# An antibody Fv against a virulence factor domain-containing protein

The starting design is an antibody Fv that sits across helices and neighbouring strands of a virulence factor domain-containing protein from Gammaproteobacteria. All structures and binding effects described here are predicted by computation, not measured.

Target sequence: MAKVKIRYWKNIPVSVHVTGETDKANVQLPKIYMVTVDAVATKTGLTGAGDYVAGFRAESIERDGEAQAIASAVIDELKEKYPPTWLREQRMLAGISAEIESRIEAESQ

Starting design: VH: QVQLQQPGAELVKPGASVKLSCKASGYTFTDGDMNWVKQRPGQGLEWIGNINPKNGKIHYNEKFKNKATLTVDTSSSTAYMQLSSLTSDDSAVYYCANNQVSPIYWGQGTLVTVSA VL: DIVMTQAAPSVPVTPGESVSISCRSSKSLLVNGIVQKLYWFLQRPGQSPQLLIYRASDRFSGVPDRFSGSGSGTAFTLRISRVEAEDVGVYYCLQALEYPFTFGAGTKLELK

The two are predicted to dock like this:
Amino acid sequence: MAKVKIRYWKNIPVSVHVTGETDKANVQLPKIYMVTVDAVATKTGLTGAGDYVAGFRAESIERDGEAQAIASAVIDELKEKYPPTWLREQRMLAGISAEIESRIEAESQ
Amino acid sequence: QVQLQQPGAELVKPGASVKLSCKASGYTFTDGDMNWVKQRPGQGLEWIGNINPKNGKIHYNEKFKNKATLTVDTSSSTAYMQLSSLTSDDSAVYYCANNQVSPIYWGQGTLVTVSA
Amino acid sequence: DIVMTQAAPSVPVTPGESVSISCRSSKSLLVNGIVQKLYWFLQRPGQSPQLLIYRASDRFSGVPDRFSGSGSGTAFTLRISRVEAEDVGVYYCLQALEYPFTFGAGTKLELK
């Protein structure tokens, strides 16, 4: 039984850390997730060191299997639950314009 | 394109005050903190403080709390730093640098020379 | 205050060589398992600083891929592969995790 820590900034997932009995894995979500965090923080005025850092949180779950396989599966589940369209919605709700969206897409590759 | 425009130089007398400006363009001025940084000739960088133009919150490095006063004018997208009771120790280049969370863009700096 | 230490004040290099510049923080910069608010800047002679790396390893737009950043919670490295003449200048690390924000003293990269 491995402990899985899913790390978020507010409601946006950013990384997965898995601690198994004999192994570990730490995997970040694709770049667009952190790019979205940064865009939302900027538009909502949470750019100061304390305010930005306070947005980070974690949730824990448990899974059976090897740490790297679990991390990959959880990353895939998070990408499905929080697809690119959902990330764009978060940016739009924060006030990101269509012009800035093209810069964000280029930044995220 | 993000630009932070600062005057090139200020010559001031000891004991006086000077108000340095930093005019922002190419981004929404309220979307990032404005930081001020001191660099004495041939030396490293010192963070003075910052101001959040969206809510007016200010943080000072304790070393500069009684030297520097930070303000903003959102209608002109301009940040200001006033330096008071100037001495020769205040002669330096002063940079503004915005922080839009991750990227940091710098002005070209204002050379302040305190001379009798 | 978090003290940022760049132990080497200068590093001589021959063009085409690779070099590493070190920065150490007196306190961990990990926030929830992710290194945050560790920046690398280059200040070329007569110029203002310019951003190279943020979040310890993320390259800023337009920065050549021969620049790379790495690090743990307190120990950070900027690596420059195949150094070019335009890479000369002073490299600073900055932590912006806690107030007051603090810079390392700088490491000057000089061509031999």

Numbering is sequential along each chain. Binder residues are marked VH or VL, and unmarked residues belong to the target.

VH Val101 lies against Asp38, Ala41, Thr42, Thr47 and Tyr52, where two helices and their connecting loop meet. Nearby, VH Ser102 hydrogen-bonds to Asp38 and VH Asp33 to Thr47. Salt bridges join VH Asp31 to Lys43, VH Lys57 to Asp51 and VL Arg55 to Asp38. CDR-L3 rests on Ala49, while CDR-L1 reaches from Tyr52 to the strand residues Arg7, Val14 and Phe56.

## 1. VH Asn99 and VL Lys37

With histidine in place of VH Asn99 and phenylalanine in place of VL Lys37, the modelled interface improves. The histidine only grazes Thr47, as the asparagine did. In CDR-L1, the phenylalanine keeps the lysine's contact with Tyr52 and adds Val53, a hydrophobic pair that plausibly suits a ring better than a charge. The VH Gln100 backbone also gains a hydrogen bond to Thr42, and VL Asn32 meets Phe56. Neither swap can be credited alone, and both are carried forward.

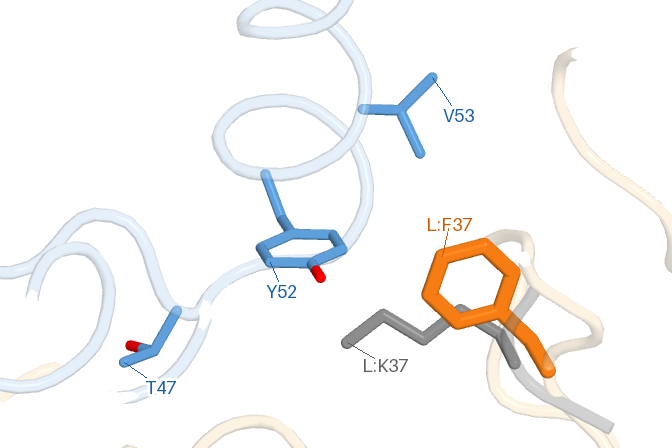
Phenylalanine in place of VL Lys37 near Thr47, Tyr52 and Val53, with the old side chain gray, the new one orange and the target's residues blue. In every panel, a dashed line is a polar contact in that particular model; the text goes by what most predictions agree on, which may be fewer bonds.

## 2. VH Gln100

Arginine in place of VH Gln100, in CDR-H3, comes out behind the best design so far in the prediction. The glutamine lay against Thr42 and bonded to it through its backbone. The arginine loses both contacts and approaches the target's Arg103, where like charges probably repel.

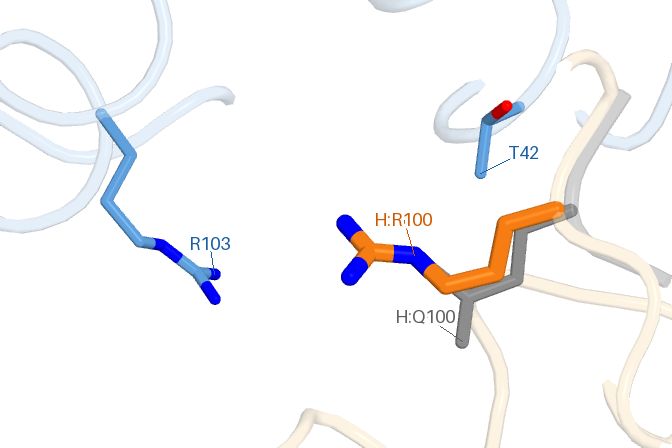
Arginine in place of VH Gln100, with Thr42 and Arg103.

## 3. VL Leu97

Tyrosine in place of VL Leu97, in CDR-L3, gives a much poorer predicted binder. The leucine only brushed Ala49 and Val53, and the tyrosine brushes Ala49 alone. Elsewhere, VL Tyr99 stops packing against Ala49 and VL Ile34 against Arg7, suggesting that this position supports the surrounding loops.

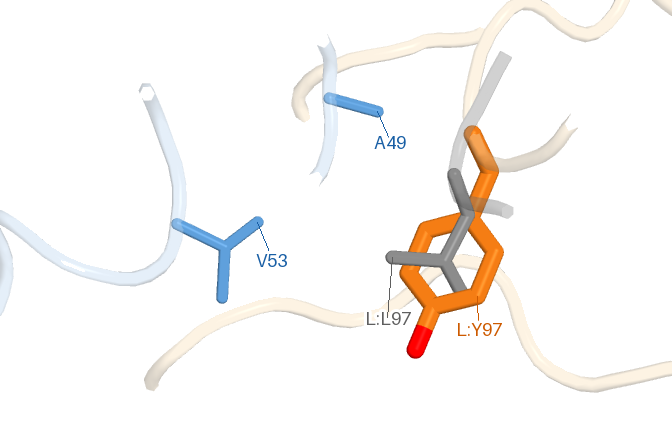
Tyrosine in place of VL Leu97, with Ala49 and Val53.

## 4. VL Tyr99

The modelled interface deteriorates with valine in place of VL Tyr99. The tyrosine covered Ala49 and hydrogen-bonded to its backbone, whereas valine, short and without a hydroxyl, scarcely reaches it. Thr42 also loses its contact with VH Asp31 and its bond to VH Gln100.

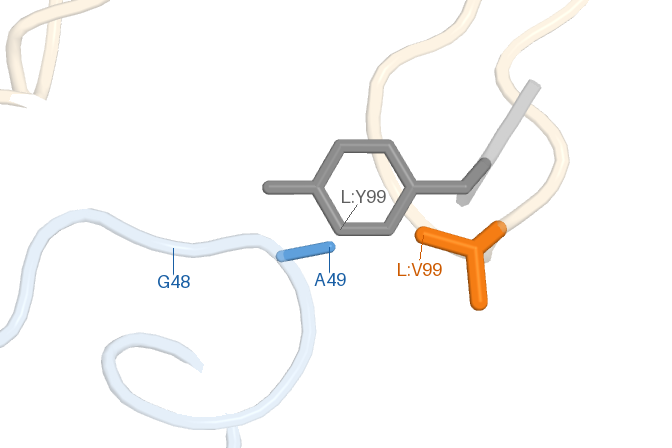
Valine in place of VL Tyr99, with Gly48 and Ala49.

## 5. VL Asn32

Histidine in place of VL Asn32 comes out ahead in the prediction. Both residues lie against Arg7 and Phe56, but the hydrogen bond to Arg7 now comes from the side chain instead of the backbone. The VL Ile34 backbone also gains a bond to Gln28. A flat, polar ring may suit neighbours that offer both an aromatic face and hydrogen-bond donors. This becomes the best design so far.

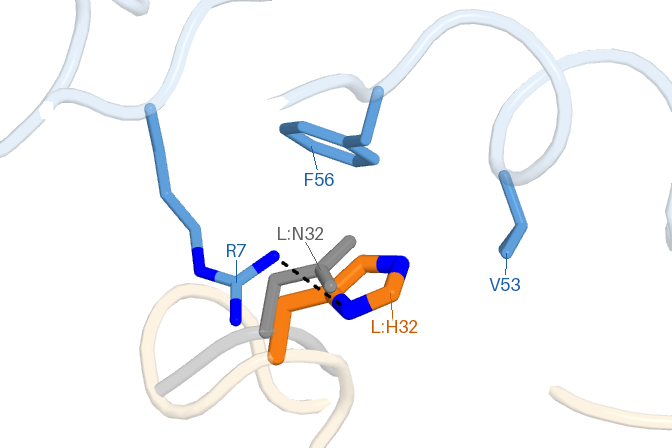
Histidine in place of VL Asn32, with Arg7, Val53 and Phe56.

## 6. VL Ile34

Valine in place of VL Ile34 leaves the modelled interface about level. It retains the packing against Arg7, Val14 and Phe56 and the backbone bond to Gln28, so isoleucine's extra carbon seems dispensable. The best design so far keeps its isoleucine.

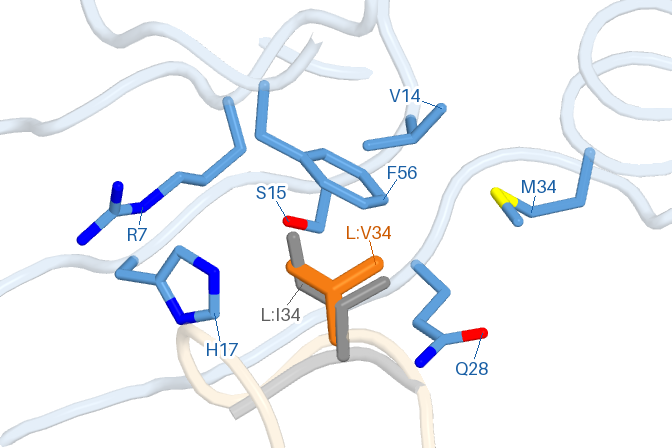
Valine in place of VL Ile34, with Arg7, Val14, Gln28 and Phe56.

## 7. VL Ile34

Methionine in place of VL Ile34 makes a poorer predicted binder. It touches the same three residues, but the backbone bond to Gln28 disappears, as does that from VH Gln100 to Thr42. Isoleucine and valine branch close to the backbone and may hold the loop in a shape that flexible methionine does not.

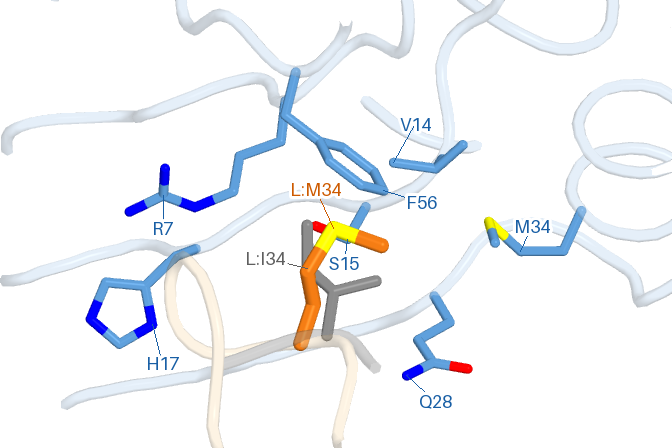
Methionine in place of VL Ile34, with Arg7, Val14, Gln28 and Phe56.

## 8. VL Val35

With glycine in place of VL Val35, the modelled interface deteriorates sharply. The valine rested on Phe56, and the variant cannot be placed on the target with confidence. Glycine removes a hydrophobic side chain and may loosen CDR-L1, though the new contacts are too uncertain to interpret.

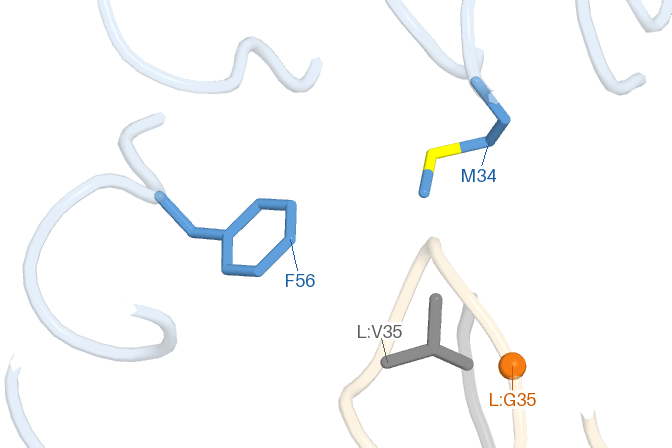
Glycine in place of VL Val35, with Met34 and Phe56.

## 9. VH Asn52 and VH Tyr105

Serine in place of VH Asn52, together with glutamine in place of VH Tyr105, comes out far behind in the prediction. The asparagine, in CDR-H2, skimmed Gly45 and Thr47, and the tyrosine, in CDR-H3, skimmed Arg103. Neither replacement holds a stable contact. Hydrogen bonds to Thr42, Asp38 and Gln28 vanish elsewhere, hinting at a wider shift that cannot be assigned to either swap.

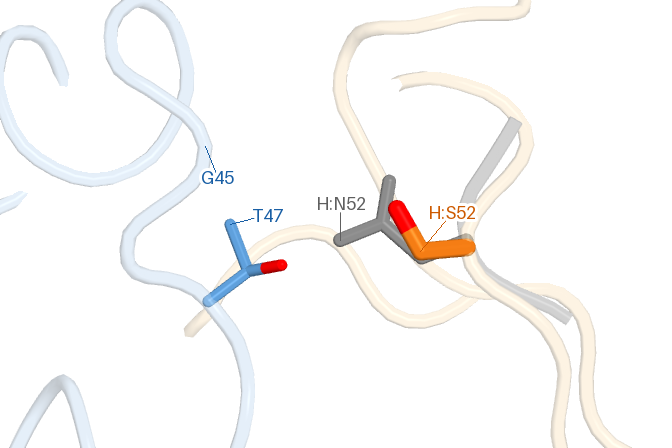
Serine in place of VH Asn52, with Gly45 and Thr47.

## 10. VH Val101 and VL Phe101

Proline in place of VH Val101 and tyrosine in place of VL Phe101 yield a poorer predicted binder. The tyrosine turns a faint contact with Ala49 into packing and a hydrogen bond to its backbone. The proline, however, keeps only Thr47 and Tyr52, giving up Asp38, Ala41 and Thr42, and the adjacent VH Gln100 loses its bond to Thr42. The losses in CDR-H3 may outweigh the gain, but the swaps are not tested separately.

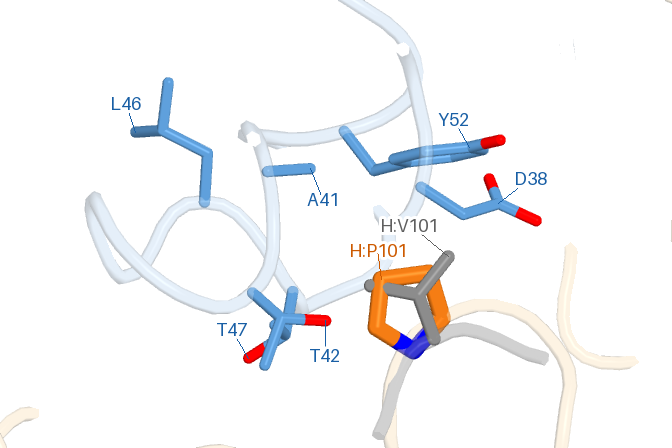
Proline in place of VH Val101, with Asp38, Ala41, Thr42, Thr47 and Tyr52.

## 11. VH Asn52 and VH Ser102

Given tyrosine in place of VH Asn52 and histidine in place of VH Ser102, the modelled interface deteriorates greatly. The tyrosine bonds to the Gly45 backbone, while the histidine merely packs against Asp38, where serine made a hydrogen bond. VL Val31 gains Phe56 and VL Ile34 gains Ser15, but VH Asp31 loses Thr42 and VH Lys54 loses Thr44 and Gly45. Together, the two rings may displace VH from the target's loop.

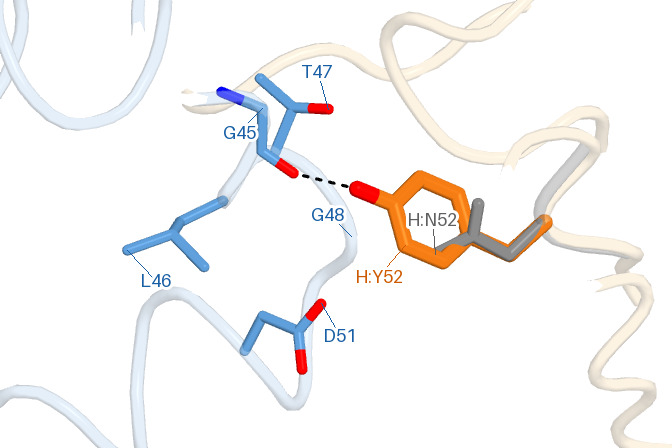
Tyrosine in place of VH Asn52 near Gly45, Thr47 and Asp51, with the old binder laid onto the new pose.

## 12. VL Gly33 and VL Leu97

Proline in place of VL Gly33, combined with tyrosine in place of VL Leu97, falls far behind in the prediction. The original residues lightly touched His17 and Ala49 respectively, and the variant has no reliable pose. Proline could strain CDR-L1, but the tyrosine alone already carries a large penalty in step 3, so the proline's share is unknown.

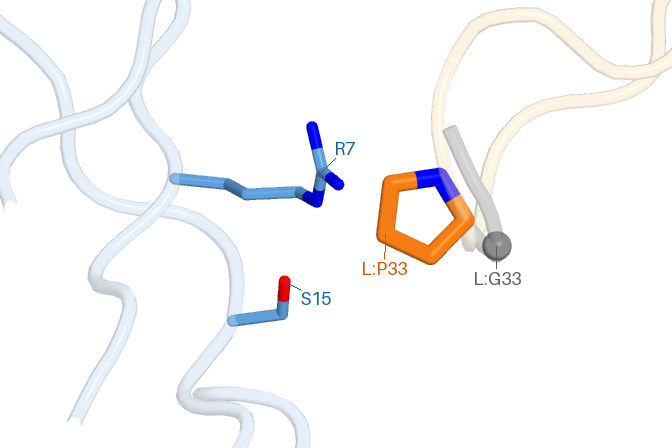
Proline in place of VL Gly33, with Arg7 and Ser15.

## 13. VL Ile34

Histidine in place of VL Ile34 gives a poorer predicted binder. It keeps Arg7 and Val14, packs against Gln28 and bonds to Ser15, but loses Phe56 and the backbone bond to Gln28. VL His32 also stops packing against Arg7, and VH Val101 against Ala41. The new polar contact apparently cannot replace the fit of a compact, branched side chain.

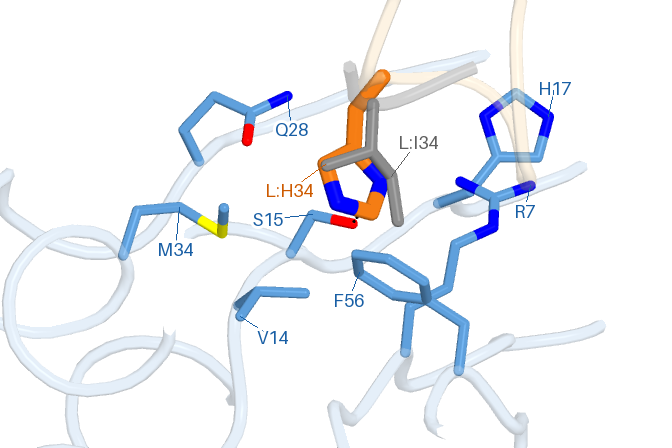
Histidine in place of VL Ile34, with Arg7, Val14, Ser15, Gln28 and Phe56.

## 14. VL Leu97

The modelled interface deteriorates with isoleucine in place of VL Leu97. Both residues just graze Ala49, so the contacts do not explain the difference. As with tyrosine, the cause may lie in packing within the binder.

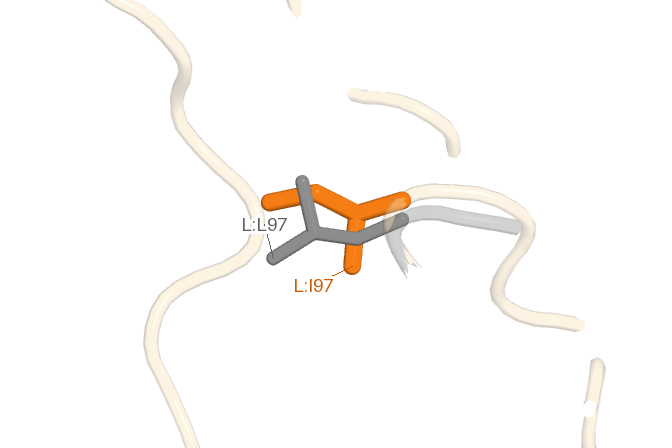
Isoleucine in place of VL Leu97, with no target residue close enough to be drawn.

## 15. VL Ile34 and VL Phe37

Methionine in place of VL Ile34, with serine in place of VL Phe37, comes out behind in the prediction. The bond to Gln28 is again lost, the small serine gives up Tyr52 and Val53, and VL His32 no longer packs against Arg7. Since methionine alone is unfavorable in step 7, the serine's own cost remains uncertain.

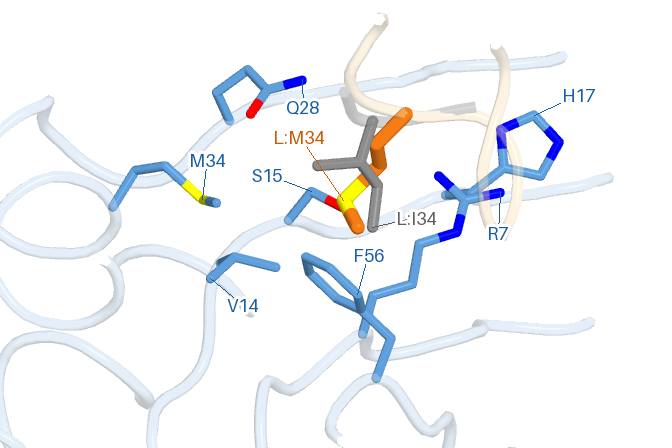
Methionine in place of VL Ile34, with Arg7, Val14, Gln28 and Phe56.

## 16. VH Val101 and VL Tyr54

Tyrosine in place of VH Val101 and phenylalanine in place of VL Tyr54 produce a much poorer predicted binder. Of the valine's partners, the new tyrosine keeps only Thr42, adding Ala39, which suggests that the ring is too bulky for the original site. The framework phenylalanine loses a marginal contact with Lys31. VH Lys54 leaves Thr44 and Gly45, and VH Gln100 loses its bond to Thr42. The effects of the two swaps cannot be separated.

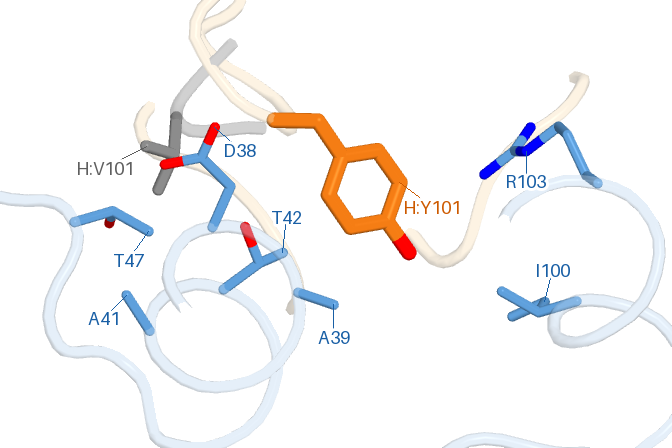
Tyrosine in place of VH Val101, with Asp38, Ala39, Thr42, Thr47 and Tyr52.

## 17. VH Val101 and VH Ser102

With methionine in place of VH Val101 and arginine in place of VH Ser102, the modelled interface improves. The methionine gives up Ala41 and Thr42 but stays against Asp38, Thr47 and Tyr52. The arginine replaces serine's hydrogen bond to Asp38 with a salt bridge and packs along Val35 and Asp38. Meanwhile, VL Ile34 trades Val14 for Ser15, and VL Val35 leaves Phe56. Charge pairing is a plausible source of the gain, though neither swap is isolated. Both are kept.

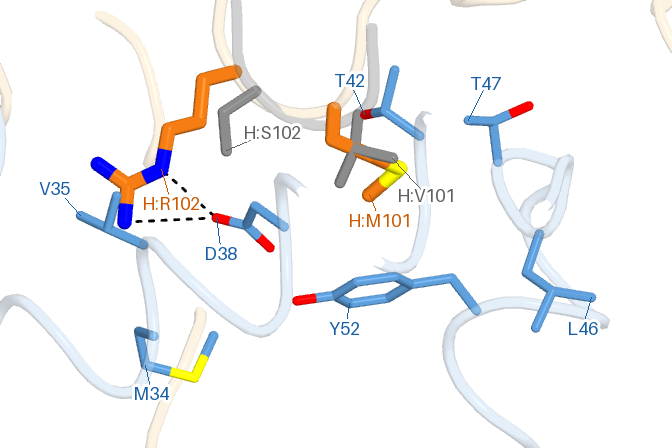
Methionine in place of VH Val101 and arginine in place of VH Ser102, with Val35, Asp38, Thr47 and Tyr52.

## What the predictions favor

The best design overall carries VH His99, VH Met101, VH Arg102, VL His32 and VL Phe37. It is a far better predicted binder than the starting design, although confidence in its modelled interface is moderate.

Final design: VH: QVQLQQPGAELVKPGASVKLSCKASGYTFTDGDMNWVKQRPGQGLEWIGNINPKNGKIHYNEKFKNKATLTVDTSSSTAYMQLSSLTSDDSAVYYCANHQMRPIYWGQGTLVTVSA VL: DIVMTQAAPSVPVTPGESVSISCRSSKSLLVHGIVQFLYWFLQRPGQSPQLLIYRASDRFSGVPDRFSGSGSGTAFTLRISRVEAEDVGVYYCLQALEYPFTFGAGTKLELK

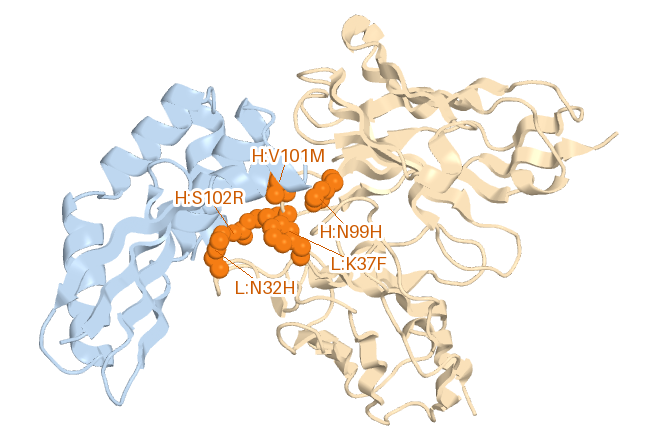
The final complex, with the target pale blue, the binder pale orange and the side chains that differ from the start as orange spheres.

On the helical side, the predictions favor a non-aromatic hydrophobic side chain at VH 101 that reaches Asp38, Thr47 and Tyr52, with arginine at VH 102 joining VL Arg55 at Asp38. VH Gln100 bonds to Thr42, VH Asp33, Asn52 and Lys54 hold the loop region, and VH Asp31 and Lys57 pair with Lys43 and Asp51. Aromatic rings serve at VL 37, against Tyr52, and at VL 99, where tyrosine also bonds to the Ala49 backbone. On the strands, the preference is for histidine at VL 32 and a compact, branched hydrophobic residue at VL 34.

The predictions argue against arginine at VH 100, glycine at VL 35, valine at VL 99, and methionine or histidine at VL 34. Proline or tyrosine at VH 101 and replacements of VH Asn52 also fare poorly, though only in paired swaps. VL Leu97 is best retained, since both replacements weaken the modelled interface even though it scarcely touches the target.